A lone phenylalanine, set in a loop among alanine-rich helices and charged side chains, marked this site on the phosphocarrier protein HPr.

Target sequence: MVEKNITIANPSGLHTRPAKRIVDVARAFASEITFIKEGRDGSAKNLLKLMKLGITLGNTITVRCEGEDESAALESISAALASLSE

Starting nanobody: EVQLVESGGGLVQAGGSLRLSCAASGFTSSYQIYYWYRQAPGKEREWVAAINFIGNTEYADSVKGRFTISRDNSKNTVYLQMNSLKPEDTAVYYCNVLDILPGGSLDDYWGQGTQVTVSS

This is the structural model for those sequences.
Amino acid sequence: MVEKNITIANPSGLHTRPAKRIVDVARAFASEITFIKEGRDGSAKNLLKLMKLGITLGNTITVRCEGEDESAALESISAALASLSE
Amino acid sequence: EVQLVESGGGLVQAGGSLRLSCAASGFTSSYQIYYWYRQAPGKEREWVAAINFIGNTEYADSVKGRFTISRDNSKNTVYLQMNSLKPEDTAVYYCNVLDILPGGSLDDYWGQGTQVTVSS
Repeated sequence: MVEKNITIANPSGLHTRPAKRIVDVARAFASEITFIKEGRDGSAKNLLKLMKLGITLGNTITVRCEGEDESAALESISAALASLSE
Repeated sequence: EVQLVESGGGLVQAGGSLRLSCAASGFTSSYQIYYWYRQAPGKEREWVAAINFIGNTEYADSVKGRFTISRDNSKNTVYLQMNSLKPEDTAVYYCNVLDILPGGSLDDYWGQGTQVTVSS
């Protein structure tokens, strides 16, 4: 299991379009990928659960990955979050 | 400079097969995730399949059992084998590559698309 705290820097946070982008990245990995915000969590592979976390600009979340490709998953999700522009 | 070139599209009868290719060049890292997306006329672009740099694959429910994504690392080429094609599969198919860089950044590249038309 690996995890990392990430502060959201894109203007829109994880609303529909940015969230769908993250879901698409997450789906490429066999690992379980969980976003955790203030004690609430949701799978990064489920668009509705991810959006229900209410992640907005400036929020710090924990990205937790567990599975055979957990390190690759964490690196890729971290890069995807950093690359969001809207 | 990174280049993605899709090929293999065309006109095919329902029940037929096509094999799409995405030839990639110019990457400086070793960590790419390949996706196939498609967009039908008047519809939103949709995810079809993915293969990551470890070789794990995932598919949209609408194509499971009919489509297979594969990768030939020696040729830097990703394939989409499409079997049992239906008119509903008619779309422009796009190759998308996420290049994961060692510094924790991500580059996103799209091909020009290749047309697949399935007639009944």

Residues were numbered sequentially along each chain, not by an antibody scheme. Every structure and effect on binding described here was computed rather than measured.

That phenylalanine, the target's F29, lay against the binder's I33 and N52. The binder's CDR2 loop reached target D69 and A72, its framework met D24 and R27, and CDR3 covered R21, S76, A79 and A80.

## Design 1

Two CDR3 substitutions came together: L to V at position 106 and D to T at position 108. The leucine had rested on target A79 and A80, and the aspartate had formed a salt bridge with target R21. The modelled interaction got weaker. No reliable pose emerged, and neither substitution could be blamed alone.

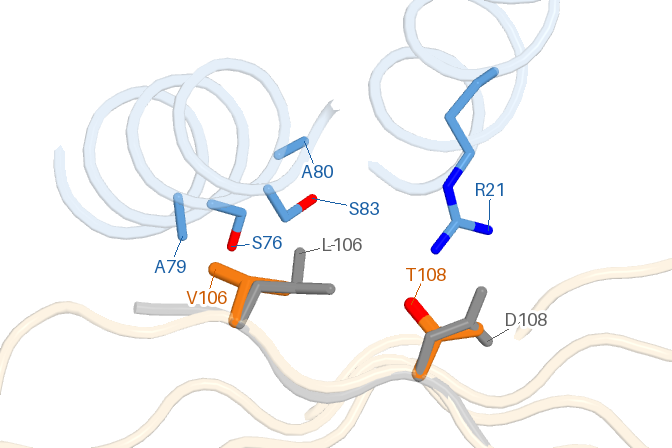
L to V at position 106 and D to T at position 108, overlaid on the earlier pose, with old side chains gray, new ones orange and target residues, including R21, A79 and A80, blue. In every panel, a dashed line is a polar contact in that particular model; only those that persist from model to model count as bonds in the text.

## Design 2

This design combined F to H at position 53, which contacted target A72, with D to Y at position 108, the partner of target R21. Predicted binding weakened, and the pose was uncertain. Losing the charge pair may have contributed.

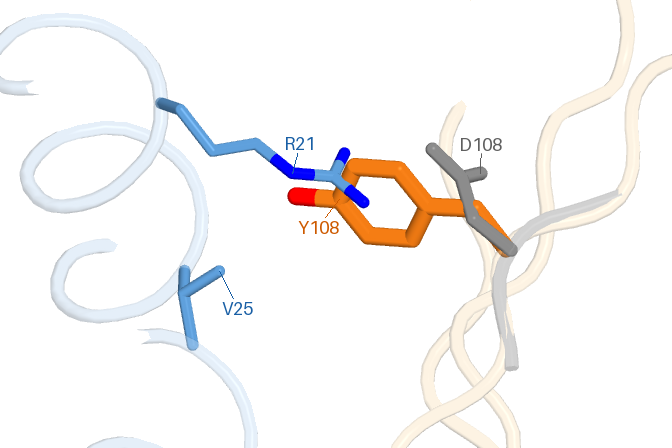
D to Y at position 108, overlaid on the earlier pose, with target R21 and V25.

## Design 3

L to W at position 106 enlarged the side chain lying on target A79 and A80. The result was a weaker modelled interaction, without a dependable pose. Tryptophan may have been too bulky to lie against this helix.

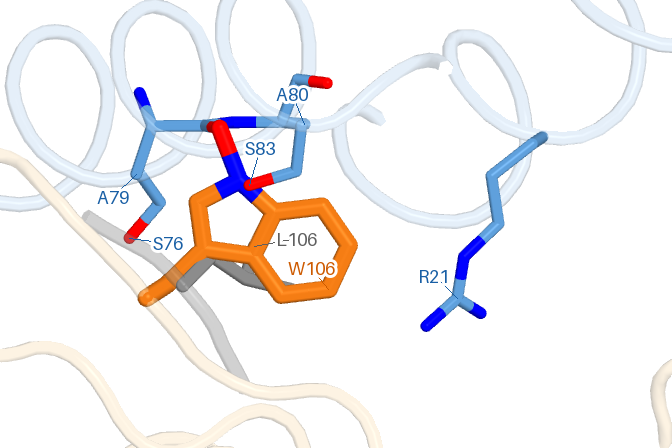
L to W at position 106, with target A79, A80 and S83.

## Design 4

In CDR3, I to V at position 100 shortened a residue touching target S76. The computed interaction weakened. The binder could not be placed reliably, but one fewer carbon plausibly meant looser packing.

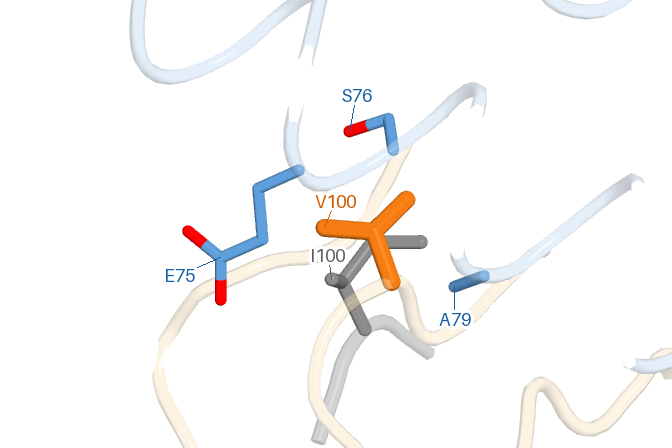
I to V at position 100, overlaid on the earlier pose, with target E75, S76 and A79.

## Design 5

I to T at position 100 made that same contact with target S76 smaller and polar. Predicted binding again fell, with the pose unresolved. Isoleucine's nonpolar bulk seemed to matter.

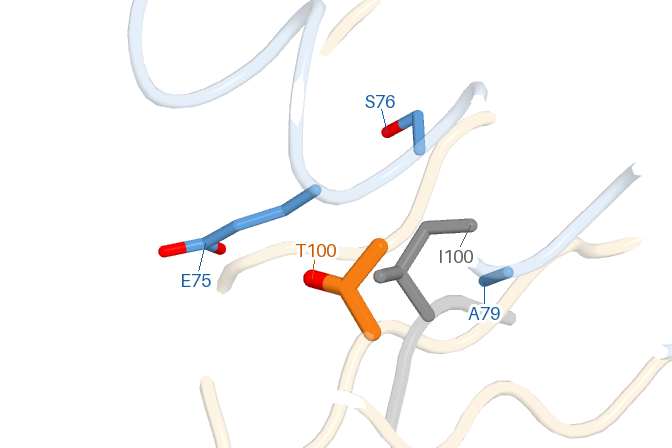
I to T at position 100, with target E75, S76 and A79.

## Design 6

N to I at position 52 replaced a CDR2 amide that touched target F29 and hydrogen-bonded to D69 and the A28 backbone. Modelled strength was essentially unchanged, and the start remained the running best. However, the binder sat differently and I52 made no consistent contact, so the tie did not show that asparagine was dispensable in the original pose.

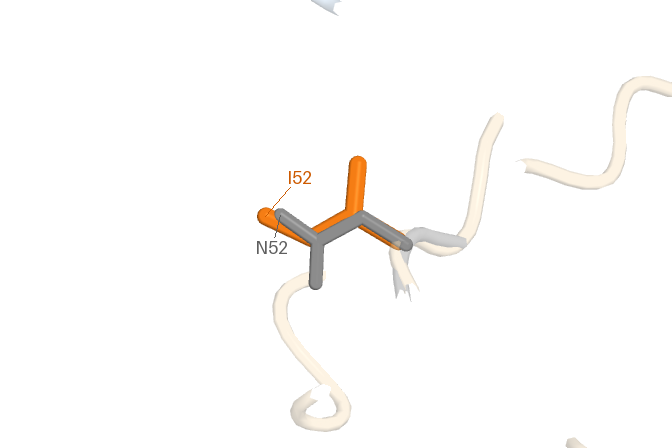
N to I at position 52, with the old binder overlaid on the new pose.

## Design 7

E to N at position 58 accompanied S to G at position 105. The CDR2 glutamate had leaned on target R27, while the CDR3 serine had only grazed target A79. The modelled interaction got much stronger, making this the running best. Binder N58 hydrogen-bonded to the R27 backbone, and binder N56 gained a hydrogen bond to target E68. These bonds probably helped, though this design could not divide credit between the substitutions.

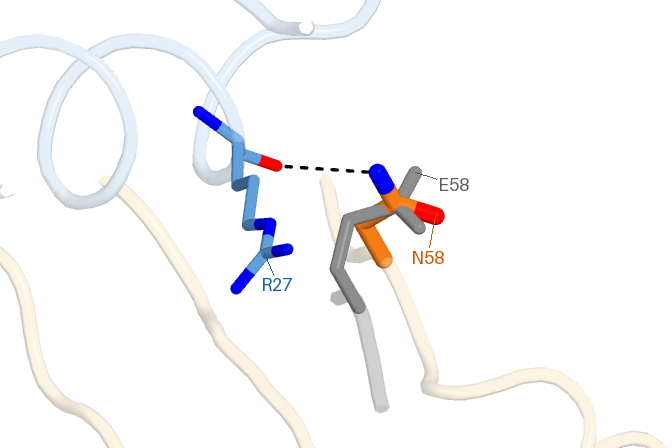
E to N at position 58, with target R27.

## Design 8

F to L at position 53 and L to Y at position 106 altered the contacts with target A72 and with A79 and A80, respectively. Predicted binding became far weaker. Binder Y106 additionally reached target S83, and binder Y31 gained contacts, but L53 scarcely met target A72, I54 left it, and Y35 lost its hydrogen bond to target D24. The losses apparently outweighed the gains.

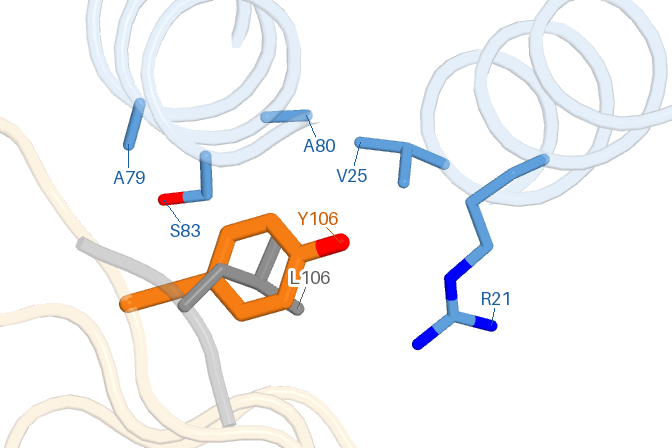
L to Y at position 106, with target A79, A80 and S83.

## Design 9

N to R at position 56 exchanged a CDR2 amide hydrogen-bonded to target E68 and D69 for a positive charge. The computed interaction weakened sharply. Arginine formed a salt bridge with E68 but lost D69, and binder I54 slipped off target A72. A short amide bridging both acids seemed to fit better than a long cation pairing with one.

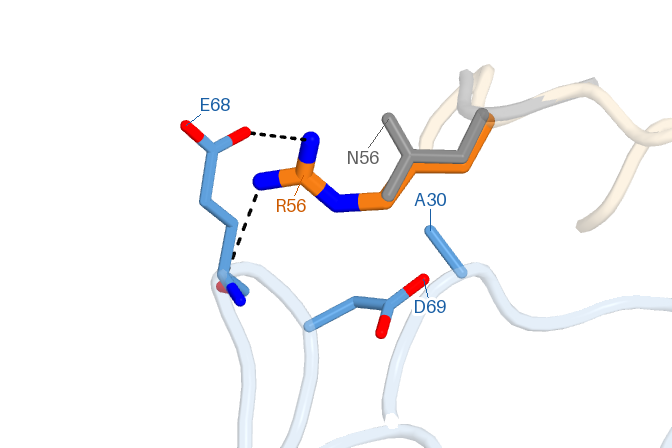
N to R at position 56, with target A30, E68 and D69.

## Design 10

I to S at position 100 changed a residue that now packed against both target S76 and A79. A much weaker modelled interaction followed. Serine hardly reached either, and binder I54 lost target A72. As with valine and threonine, reduced nonpolar bulk was the likely cause.

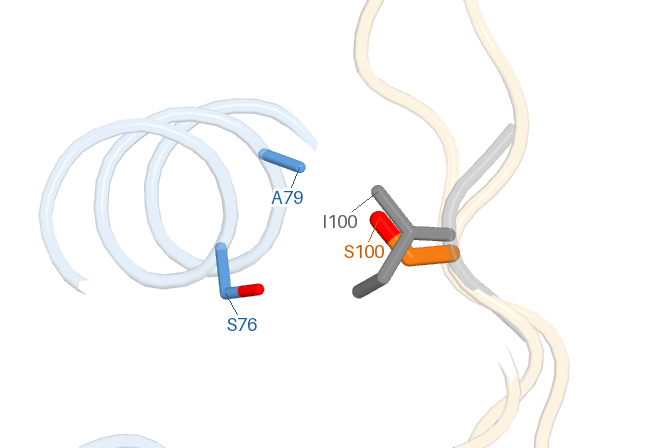
I to S at position 100, with target S76 and A79.

## Design 11

L to Y at position 98 replaced a CDR3 leucine that merely brushed target R21 and V25. The modelled interaction strengthened, and this became the running best. Tyrosine packed against target D24 and V25 and hydrogen-bonded to D24, while binder F53 gained contact with target F29. The longer side chain probably closed a gap.

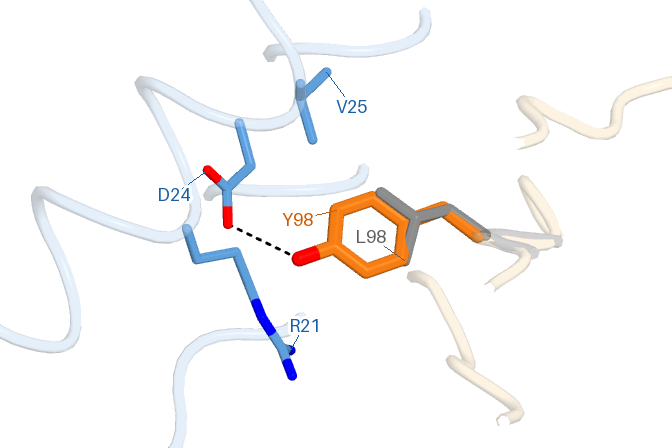
L to Y at position 98, with target R21, D24 and V25.

## Design 12

N to R at position 56 recurred in this background, where asparagine still bonded to target E68 and D69. Predicted binding dropped steeply. Arginine paired only with E68, and binder W47 lost target R27, again suggesting that one salt bridge could not replace the amide's bonds.

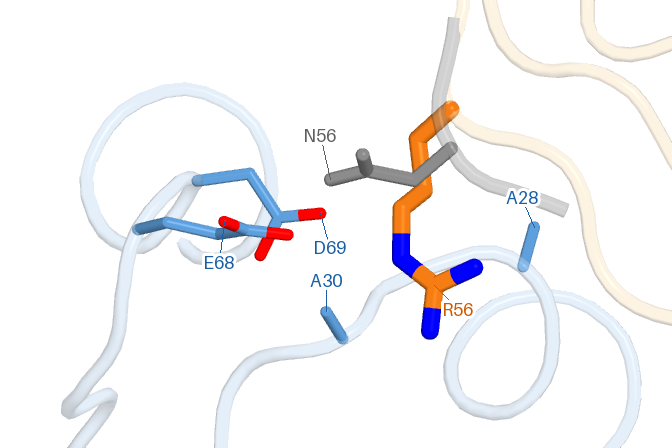
N to R at position 56, with target A28, A30, E68 and D69.

## Design 13

G to S at position 105 restored the starting residue where glycine skimmed target A79, A82 and S83. The computed interaction got weaker. Serine only grazed A79. The reversal suggested that glycine had contributed in design 7, though these faint contacts did not explain how.

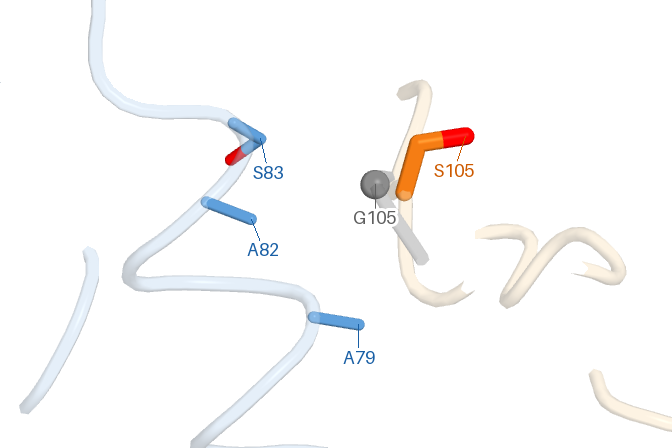
G to S at position 105, with target A79, A82 and S83.

## Design 14

I to Y at position 54 put an aromatic ring where a CDR2 isoleucine had met target A72. The modelled interaction was far weaker, with no trustworthy pose. The ring may have crowded the loop against the target.

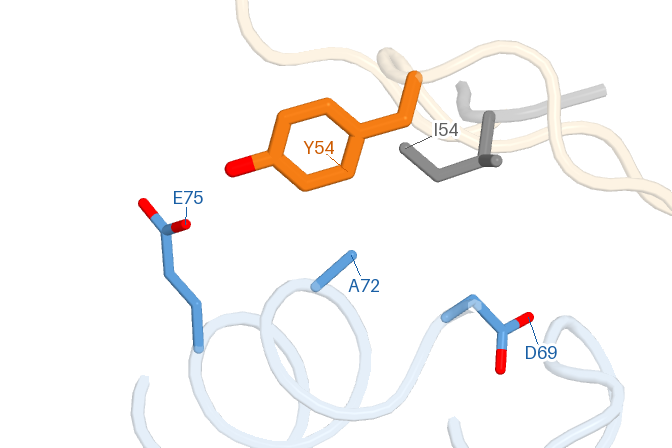
I to Y at position 54, with target D69, A72 and E75.

## Design 15

G to V at position 105 added a branched side chain where glycine lightly touched target A79, A82 and S83. Predicted binding declined. Valine made little contact, although binder L106 gained packing against A79. Branching may have constrained the loop, but the contacts offered no clear cause.

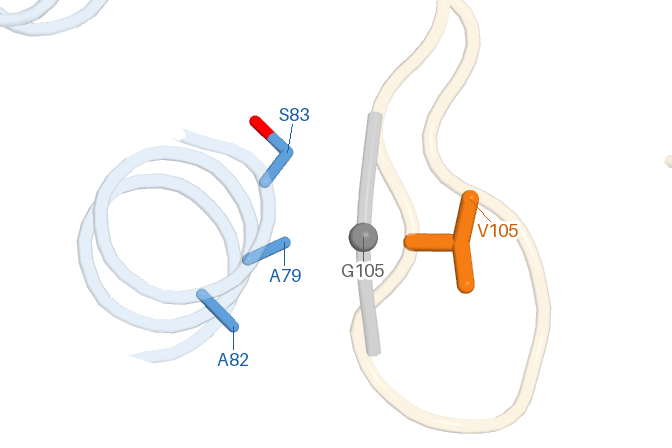
G to V at position 105, with target A79, A82 and S83.

## Design 16

Y to I at position 35 replaced a CDR1 tyrosine that lay against target D24 and hydrogen-bonded to its backbone. The modelled interaction got stronger, giving a new running best. Isoleucine hardly touched D24, but binder Y37 and W47 now packed against it, with W47 taking over the backbone bond. Binder Y98 lost D24, and binder F53 lost target F29. The smaller residue probably let the framework aromatics settle closer.

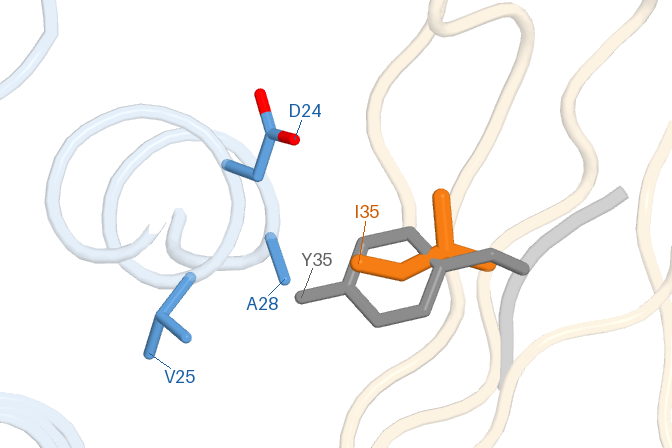
Y to I at position 35, with target D24, V25 and A28.

## Design 17

Y to R at position 98 introduced a charge where the ring had covered target V25. The computed interaction weakened greatly. The pose shifted, leaving arginine just brushing target A28. A cation presumably suited nonpolar V25 poorly, especially near the target's R21.

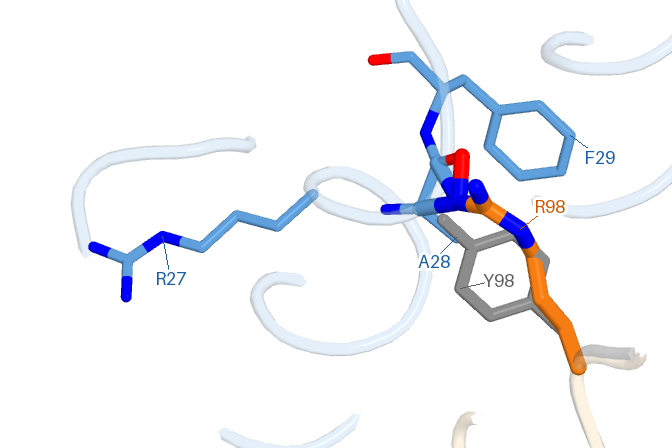
Y to R at position 98, with the old binder overlaid on the new pose beside target R27, A28 and F29.

## Design 18

G to R at position 105 placed a long side chain where glycine had grazed target A79 and A82. Predicted binding held about level, and the running best stood. Arginine touched the target only faintly, while binder L106 gained a backbone hydrogen bond to target S83 and binder I100 lost target A79. These changes may have cancelled out.

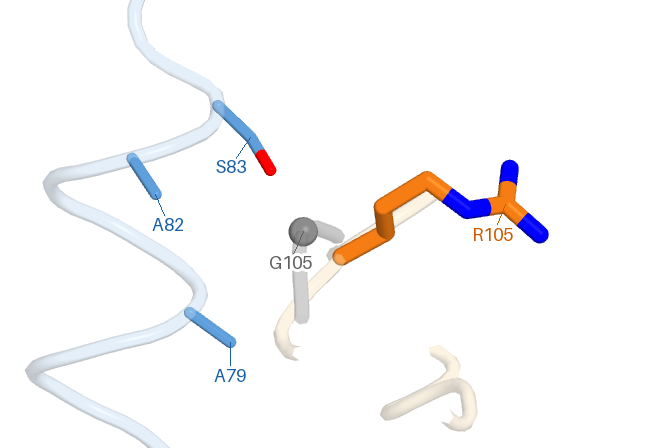
G to R at position 105, with target A79, A82 and S83.

## What the predictions favored

Design 16 was best overall, with a confidently modelled interface and far stronger predicted binding than the start. It carried Y to I at position 35, E to N at position 58, L to Y at position 98 and S to G at position 105.

Final nanobody: EVQLVESGGGLVQAGGSLRLSCAASGFTSSYQIYIWYRQAPGKEREWVAAINFIGNTNYADSVKGRFTISRDNSKNTVYLQMNSLKPEDTAVYYCNVYDILPGGGLDDYWGQGTQVTVSS

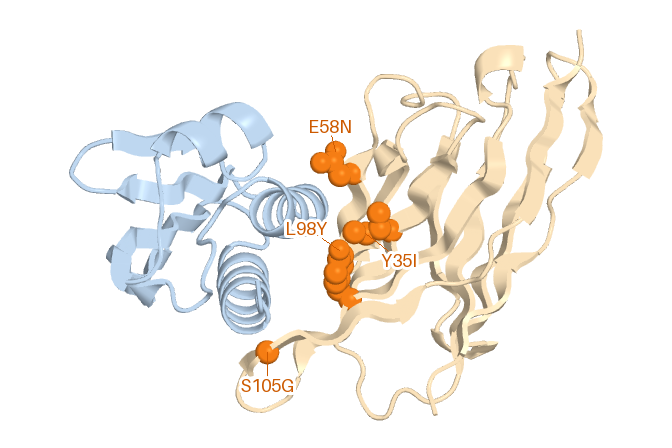
The final complex, with the target pale blue, the binder pale orange and side chains differing from the start as orange spheres.

The predictions favored short amides at binder positions 52, 56 and 58, hydrogen-bonding to the target's E68, D69 and backbone at R27 and A28. Nonpolar contacts accompanied them: binder I33 on target F29, F53 and I54 on A72, Y98 on V25, and I100 and L106 along the helix from S76 to A80. Binder D108 paired with target R21, and isoleucine at position 35 left target D24 to the binder's Y37 and W47. At position 105, glycine beat serine and valine, although arginine roughly matched it.

In the binder, the predictions disfavored arginine at 56 or 98, smaller residues at 100, tyrosine at 54 and tryptophan at 106. Replacing F53 or D108 also looked risky, though neither was tested alone.